# Swapping side chains in a minibinder for Acetobacter DNA polymerase V

Target sequence, from Acetobacter DNA polymerase V: MSAYAGDRTTGFASPAADAIEGPIDLSDVLDLRRPSRYPVRVRGATFAARGILDGDVLIADTSGQQVSGQLVIACAAGQVLLAELRAQKGRWWLVSGDDSREPIRVDPTQDVDIWATVTGVVREKP

Starting binder: PVFIARLYRLQPGAEAVVRRLDAEDLEEAKRRAREFMEEVLAADPDARAFRLRLQQGGRRYRVLPRHRKLGEVQ

The predicted pose of the binder on its target:
């Protein structure tokens, strides 16, 4: 049953809906119109083993649910960085793709915090 | 009350810029934090994108981001 008591036809059986059958709008596919989502460019190759290359564009989402193994945009030591989120022994850790760097325990009281999860990757030149 | 505004630059290696704000309430603190962000942006012609965190004690508030160019991370 329609749960919307104020059921009004928006009148959106309109040509605009049919016009979407034209070129695919990547901003729609990537859900970029959401205020929680924003693109960010990757510099360096620390996550090359995960298929993330220099120059890739990541789609970050500030409202995403945190899952172990996800790439995240985080802050640590006053800087913004790309990291893999890992759950271990009841704690969240920021793990670098650079094996020489130690994992960093997430602790917002020490300005180590997760800002967004990565939900997509776009590569202009394969 | 005292708020701490931390302005993070989405530029590899860039450290946050921090300012203490003594504001009467949260709305004033947000307004002054945005002014701070615009000052930093105006002073740096190469600035790309910023994220701002506003903090009072243990409470943290997100202020809308600002960007001139696509931000970068590593």

Every structure here was predicted, and every binding outcome was computed from those structures rather than measured.

## The binder's first strand and tail

In trial 1, the binder bearing histidine in place of Tyr8 and alanine in place of Leu70 was predicted to fall far short of the parent sequence, meaning the best design so far. Tyr8, on the first strand, had rested against target Cys75, Gly78, Val80 and Trp115 and hydrogen-bonded to Asp111. Leu70, in the tail, had covered target Pro39, Val40 and Arg41. No reliable complex emerged, and either loss of nonpolar surface could have been responsible.

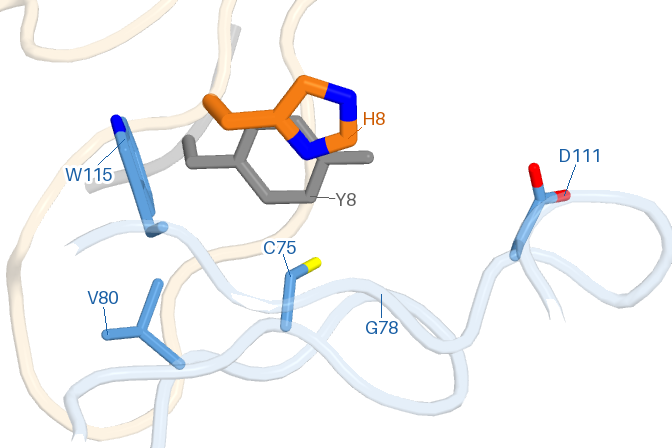
Histidine (orange) in place of Tyr8 (gray), with target Cys75, Val80, Asp111 and Trp115 (blue). These views use one predicted model apiece and draw its polar contacts as dashes; some don't hold up in repeat predictions, and the text doesn't count them.

Carrying tryptophan in place of Gln74, the trial 2 binder was greatly impaired in predicted binding. This last residue had made a backbone hydrogen bond with target Leu82. The bulky ring may not have fitted, but the pose was too uncertain to tell.

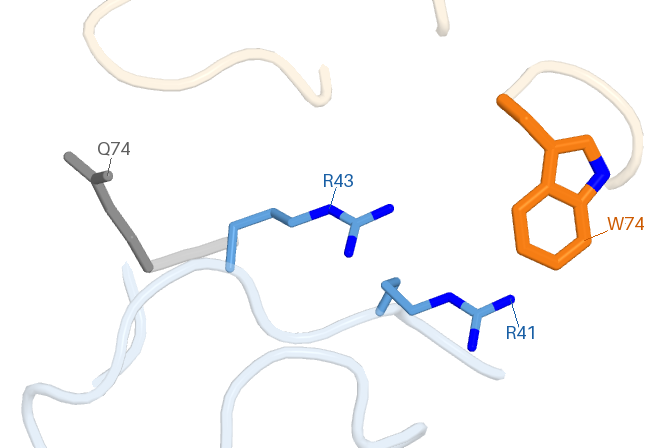
Tryptophan in place of Gln74, overlaid on the parent pose, with target Arg41 and Arg43.

Trial 3, with lysine in place of Tyr8 and asparagine in place of Gly13, was predicted to bind far more weakly than the parent sequence. Gly13, in a loop, had only grazed target Gln79, making the lost tyrosine ring the likelier cause, although the swaps were not separated and no dependable pose formed.

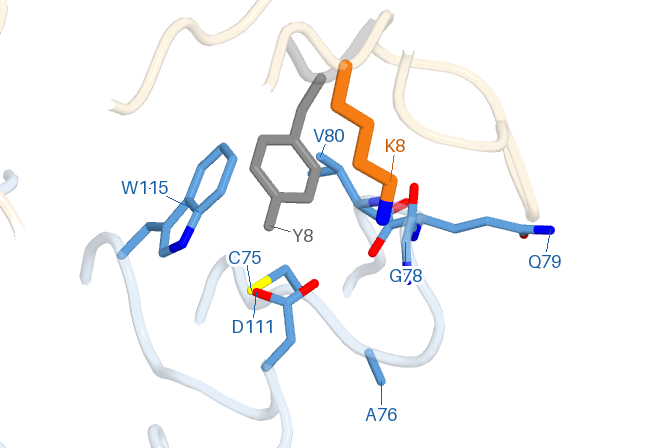
Lysine in place of Tyr8, overlaid on the parent pose, with target Cys75, Val80, Asp111 and Trp115.

Computed affinity in trial 4, with serine in place of Tyr8, stood far below the parent's. The binder found no convincing placement; serine kept a hydroxyl but was presumably too short to replace tyrosine's contacts.

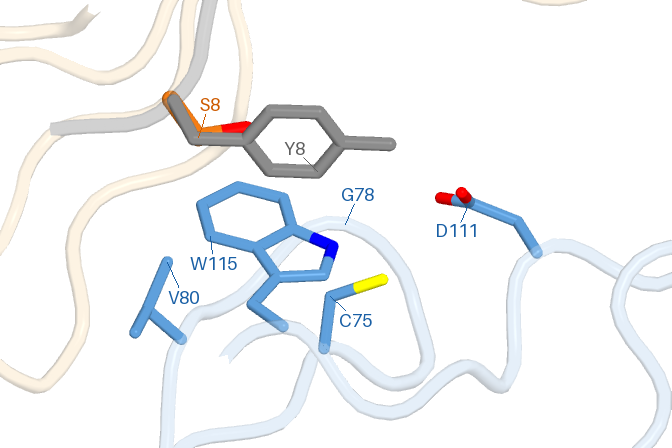
Serine in place of Tyr8, overlaid on the parent pose, with target Cys75, Val80 and Asp111.

In trial 5, the binder bearing phenylalanine in place of Tyr8 was predicted to underperform the parent sequence badly. Removing only the hydroxyl left the pose unresolved, suggesting that its hydrogen bond to target Asp111 mattered.

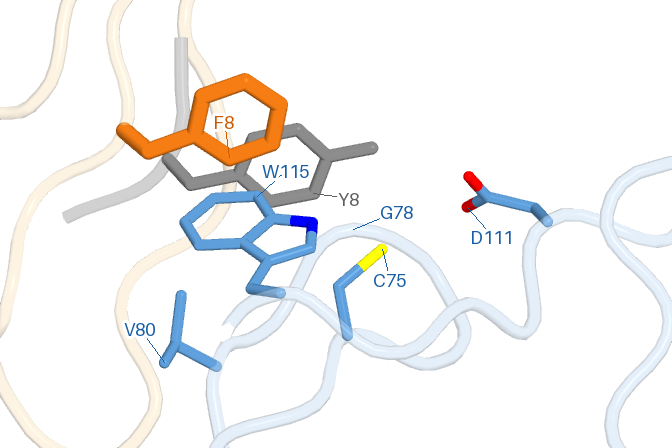
Phenylalanine in place of Tyr8, with target Cys75, Val80 and Asp111.

Carrying glutamine in place of Val73, the trial 6 binder was impaired in modelled binding. This tail valine had touched target Val40 and Ile73 while its backbone paired with Arg41 and Arg43. The binder now sat differently and glutamine made no lasting contact, perhaps because a polar amide suited that greasy patch poorly.

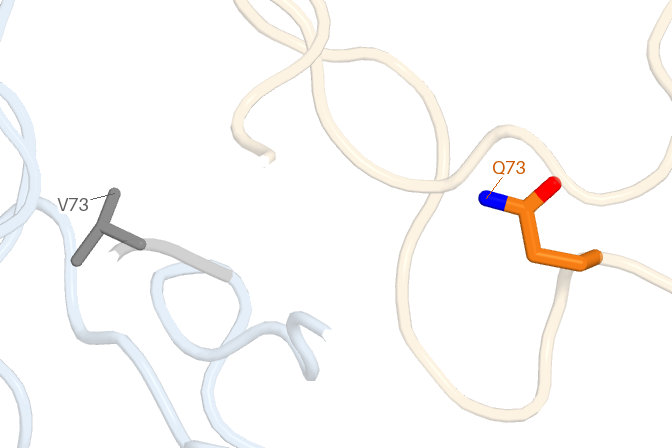
Glutamine in place of Val73, with the parent binder overlaid on the new pose.

## The loop after the first strand, and the sheet face

Trial 7, with glutamine in place of Pro12, was predicted to bind much more weakly than the parent sequence. Proline had leaned on target Arg43 and may also have stiffened its loop. Without it, the binder could not be placed reliably.

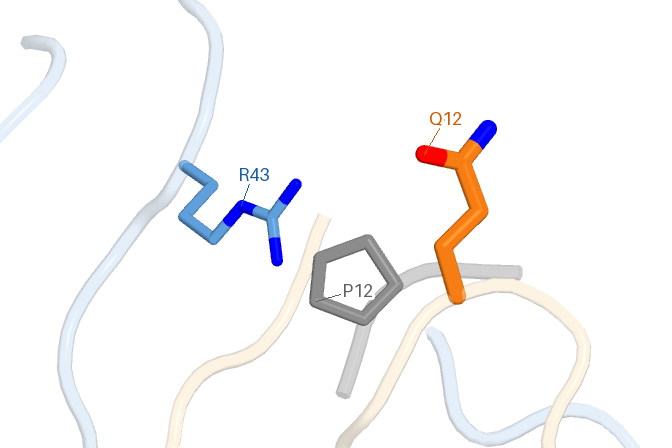
Glutamine in place of Pro12, with target Arg43.

With arginine in place of Glu15, phenylalanine in place of Arg51 and asparagine in place of Gln74, predicted affinity in trial 8 stood above the parent's. Glu15 had only brushed the target, whereas arginine reached from the loop to hydrogen-bond with the target's Ala77 backbone and lie against Gln79. Binder Gly13 also gained a hydrogen bond to target Gln79.

On the third strand, Arg51 had contacted target Tyr38 and Trp115; phenylalanine met Val80 and Trp115, plausibly a better match for nonpolar surface. In this model, binder position 74 traded its backbone bond to target Leu82 for contact with Arg43. No single swap could be credited, and all three were carried forward.

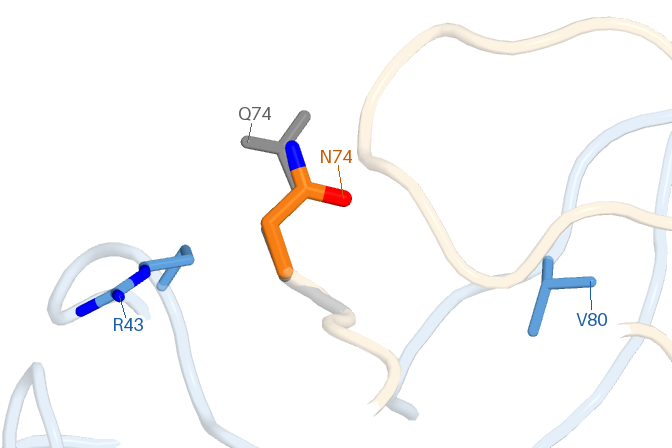
Asparagine in place of Gln74, with target Arg43 and Val80.

In trial 9, the binder bearing phenylalanine in place of His67 and aspartate in place of Asn74 was predicted to perform about like the new parent sequence. Phenylalanine settled against target Tyr38, which the loop histidine had hardly reached, while aspartate loosened the contact with target Arg43. The effects may have cancelled, and neither swap was kept.

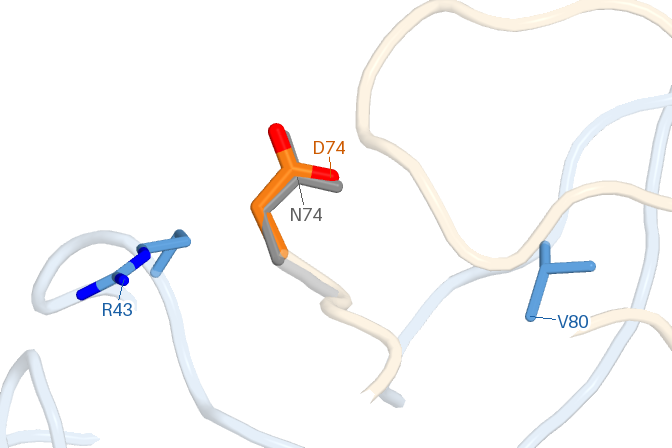
Aspartate in place of Asn74, with target Arg43 and Val80.

Carrying phenylalanine in place of Arg53 and leucine in place of His67, the trial 10 binder improved in predicted binding. The third-strand arginine had formed a salt bridge with target Asp113; the ring instead lay across Cys75, Asp113 and Trp115. Leucine made firmer contact with target Tyr38. Added nonpolar packing apparently outweighed the lost charge pair, and both swaps entered the parent sequence.

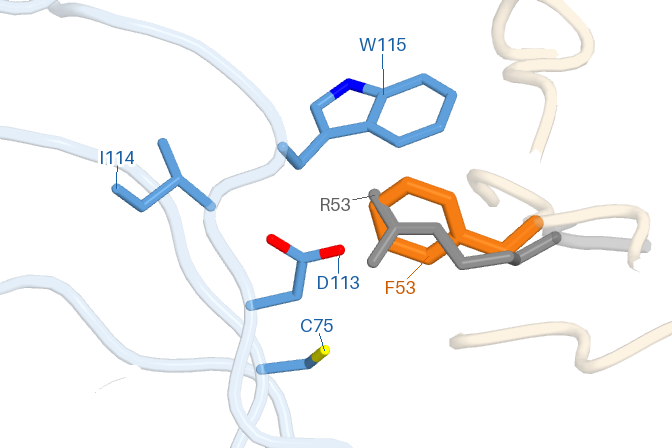
Phenylalanine in place of Arg53, with target Cys75, Asp113 and Trp115.

Trial 11, with leucine in place of Tyr8, was predicted to bind far more weakly than that parent. Leucine still touched target Cys75 but lost Gly78 and Val80, so hydrophobicity alone seemed insufficient here.

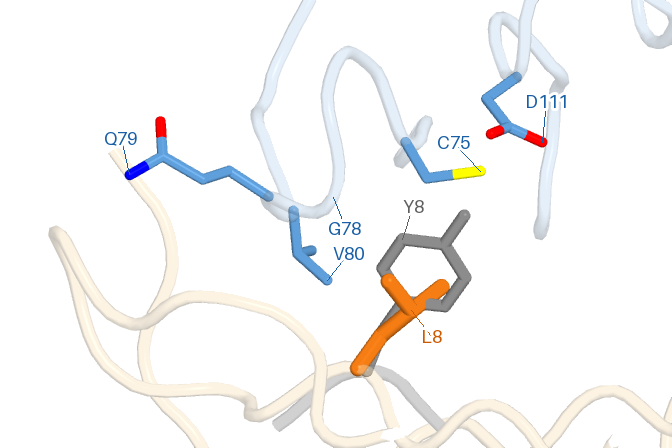
Leucine in place of Tyr8, with target Cys75, Gly78 and Val80.

Computed affinity in trial 12, with threonine in place of Phe53, stood below the parent's. Threonine held none of the ring's contacts, and binder Phe51 lost target Val80. This suggested that position 53 needed enough bulk to reach target Cys75 and Trp115.

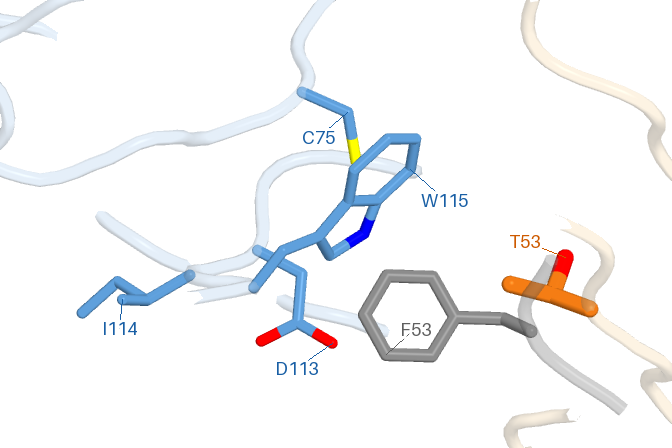
Threonine in place of Phe53, with target Cys75, Asp113 and Trp115.

## The helix behind the interface

In trial 13, the binder bearing aspartate in place of its Glu38 was predicted to outperform the parent sequence, and the swap was kept. Neither side chain at this helix position steadily touched the target, so the contacts did not explain the gain.

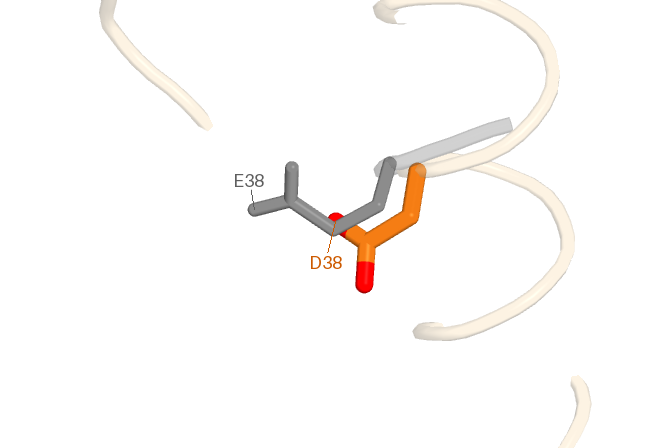
Aspartate in place of binder Glu38, with no target residue near enough to draw.

## Across the loops, sheet and tail

Carrying proline in place of Gly13 and aspartate in place of Ala16, the trial 14 binder was severely impaired in predicted binding. Proline, which lacks a backbone NH, lost glycine's hydrogen bond to target Gln79. Aspartate still touched target Gly78 but lost alanine's backbone bond to it, and brought negative charge near target Asp111. Binder Pro12 and Arg15 also lost contacts, so either swap may have disturbed the whole loop.

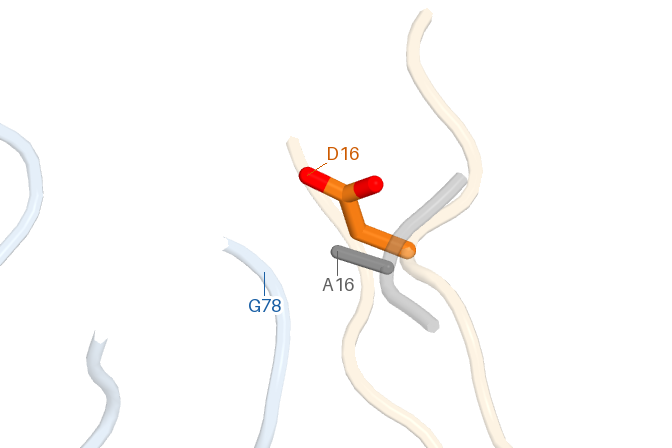
Aspartate in place of Ala16, with target Gly78.

Trial 15, with tyrosine in place of Phe51, lysine in place of Arg60 and arginine in place of Glu72, was predicted to bind far more weakly than the parent sequence. Phe51 had covered target Val80 and Trp115, while fourth-strand Arg60 and tail Glu72 had formed salt bridges with target Asp113 and Arg43, respectively. Reversing a charge beside target arginines was a plausible cause, but combined swaps and an unreliable pose left this open.

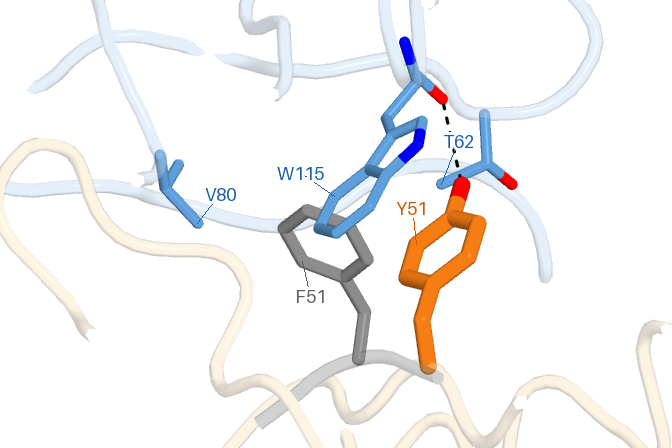
Tyrosine in place of Phe51, with target Thr62, Val80 and Trp115.

Modelled affinity in trial 16, with isoleucine in place of Leu64, stood below the parent's. The loop leucine had merely skimmed target Tyr38, and isoleucine made no stable contact. Binder Leu10 lost target Trp115, but other contacts appeared, leaving no clear explanation.

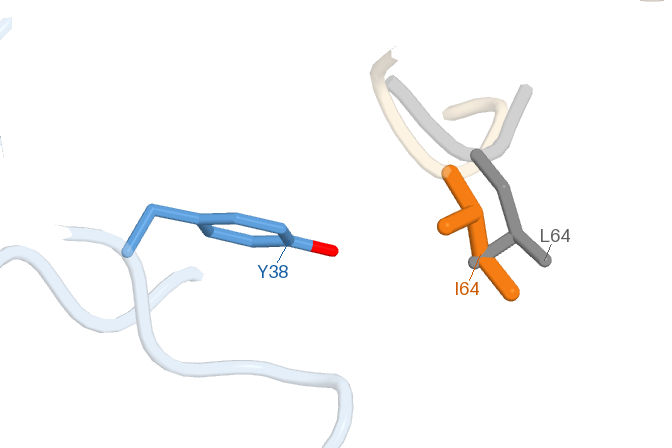
Isoleucine in place of Leu64, with target Tyr38.

In trial 17, the binder bearing histidine in place of Tyr8, glycine in place of Leu67 and glutamine in place of Gly71 was predicted to trail the parent sequence by a wide margin. Histidine touched target Cys75 and Asp111 but lacked tyrosine's hydrogen bond and its reach to Gly78 and Val80. Glycine gave up target Tyr38, while glutamine preserved the backbone bond to target Arg41, making the first two swaps the likelier causes.

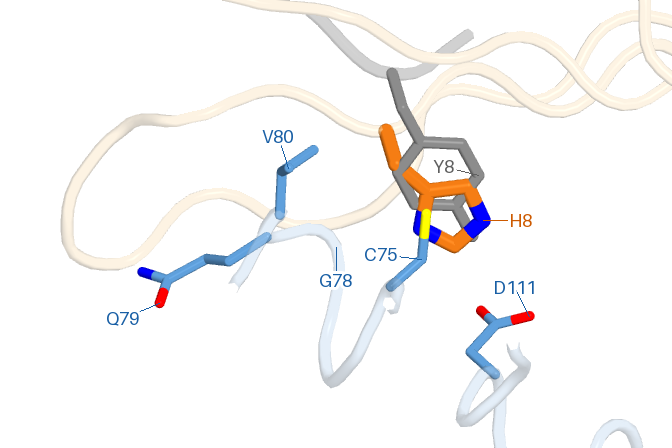
Histidine in place of Tyr8, with target Cys75, Gly78, Val80 and Asp111.

Carrying methionine in place of Phe53, alanine in place of Arg60 and leucine in place of Val73, the trial 18 binder was greatly impaired in computed binding. Methionine met target Asp113 instead of Cys75 and Trp115, and alanine removed the salt bridge to Asp113. Leucine kept the backbone pairing but exchanged target Val80 and Leu81 for Ile73. Binder Tyr8, Gly13 and Asn74 also lost hydrogen bonds, and no one swap could be blamed.

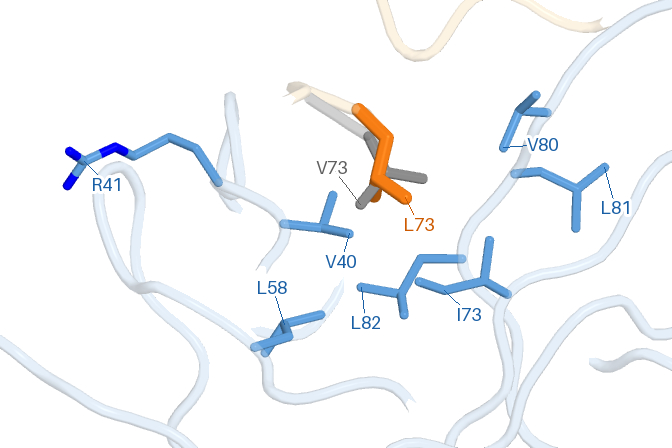
Leucine in place of Val73, with target Val40, Ile73, Val80, Leu81 and Leu82.

## The whole interface

The best design came from trial 13, with a confidently modelled interface and far better predicted binding than the start. Its new residues were Arg15, Asp38, Phe51, Phe53, Leu67 and Asn74.

Final binder: PVFIARLYRLQPGARAVVRRLDAEDLEEAKRRAREFMDEVLAADPDARAFFLFLQQGGRRYRVLPRLRKLGEVN

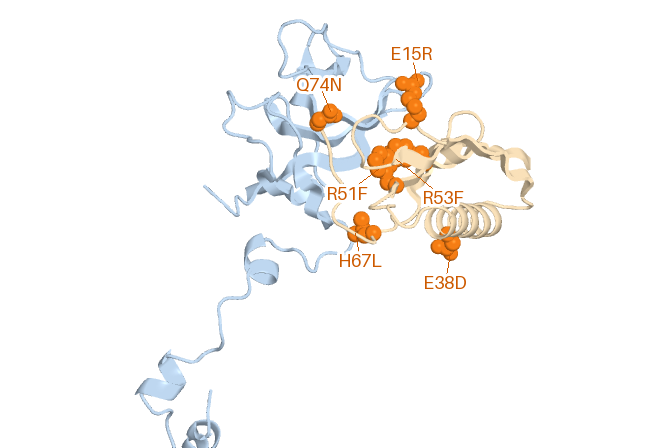
The final complex, with the target pale blue, the binder pale orange and side chains changed from the start as orange spheres.

The predictions favored tyrosine at binder position 8, offering both a ring for target Cys75 and Val80 and a hydroxyl for Asp111. They favored designs with phenylalanines at 51 and 53 around target Trp115, leucine at 67 against target Tyr38, and arginine at 15 beside target Gln79, although these arrived in combinations. The preferred binder also kept Pro12, Gly13 and Ala16 in its loop, salt bridges from Arg60 and Glu72, and a tail whose backbone paired with the target's around nonpolar Val73.

The predictions disfavored every tested replacement of binder Tyr8, as well as glutamine at 12 or 73, threonine at 53, isoleucine at 64 and tryptophan at 74. Less certainly, because other swaps came along, they argued against placing like charges beside target Asp111 or Arg43.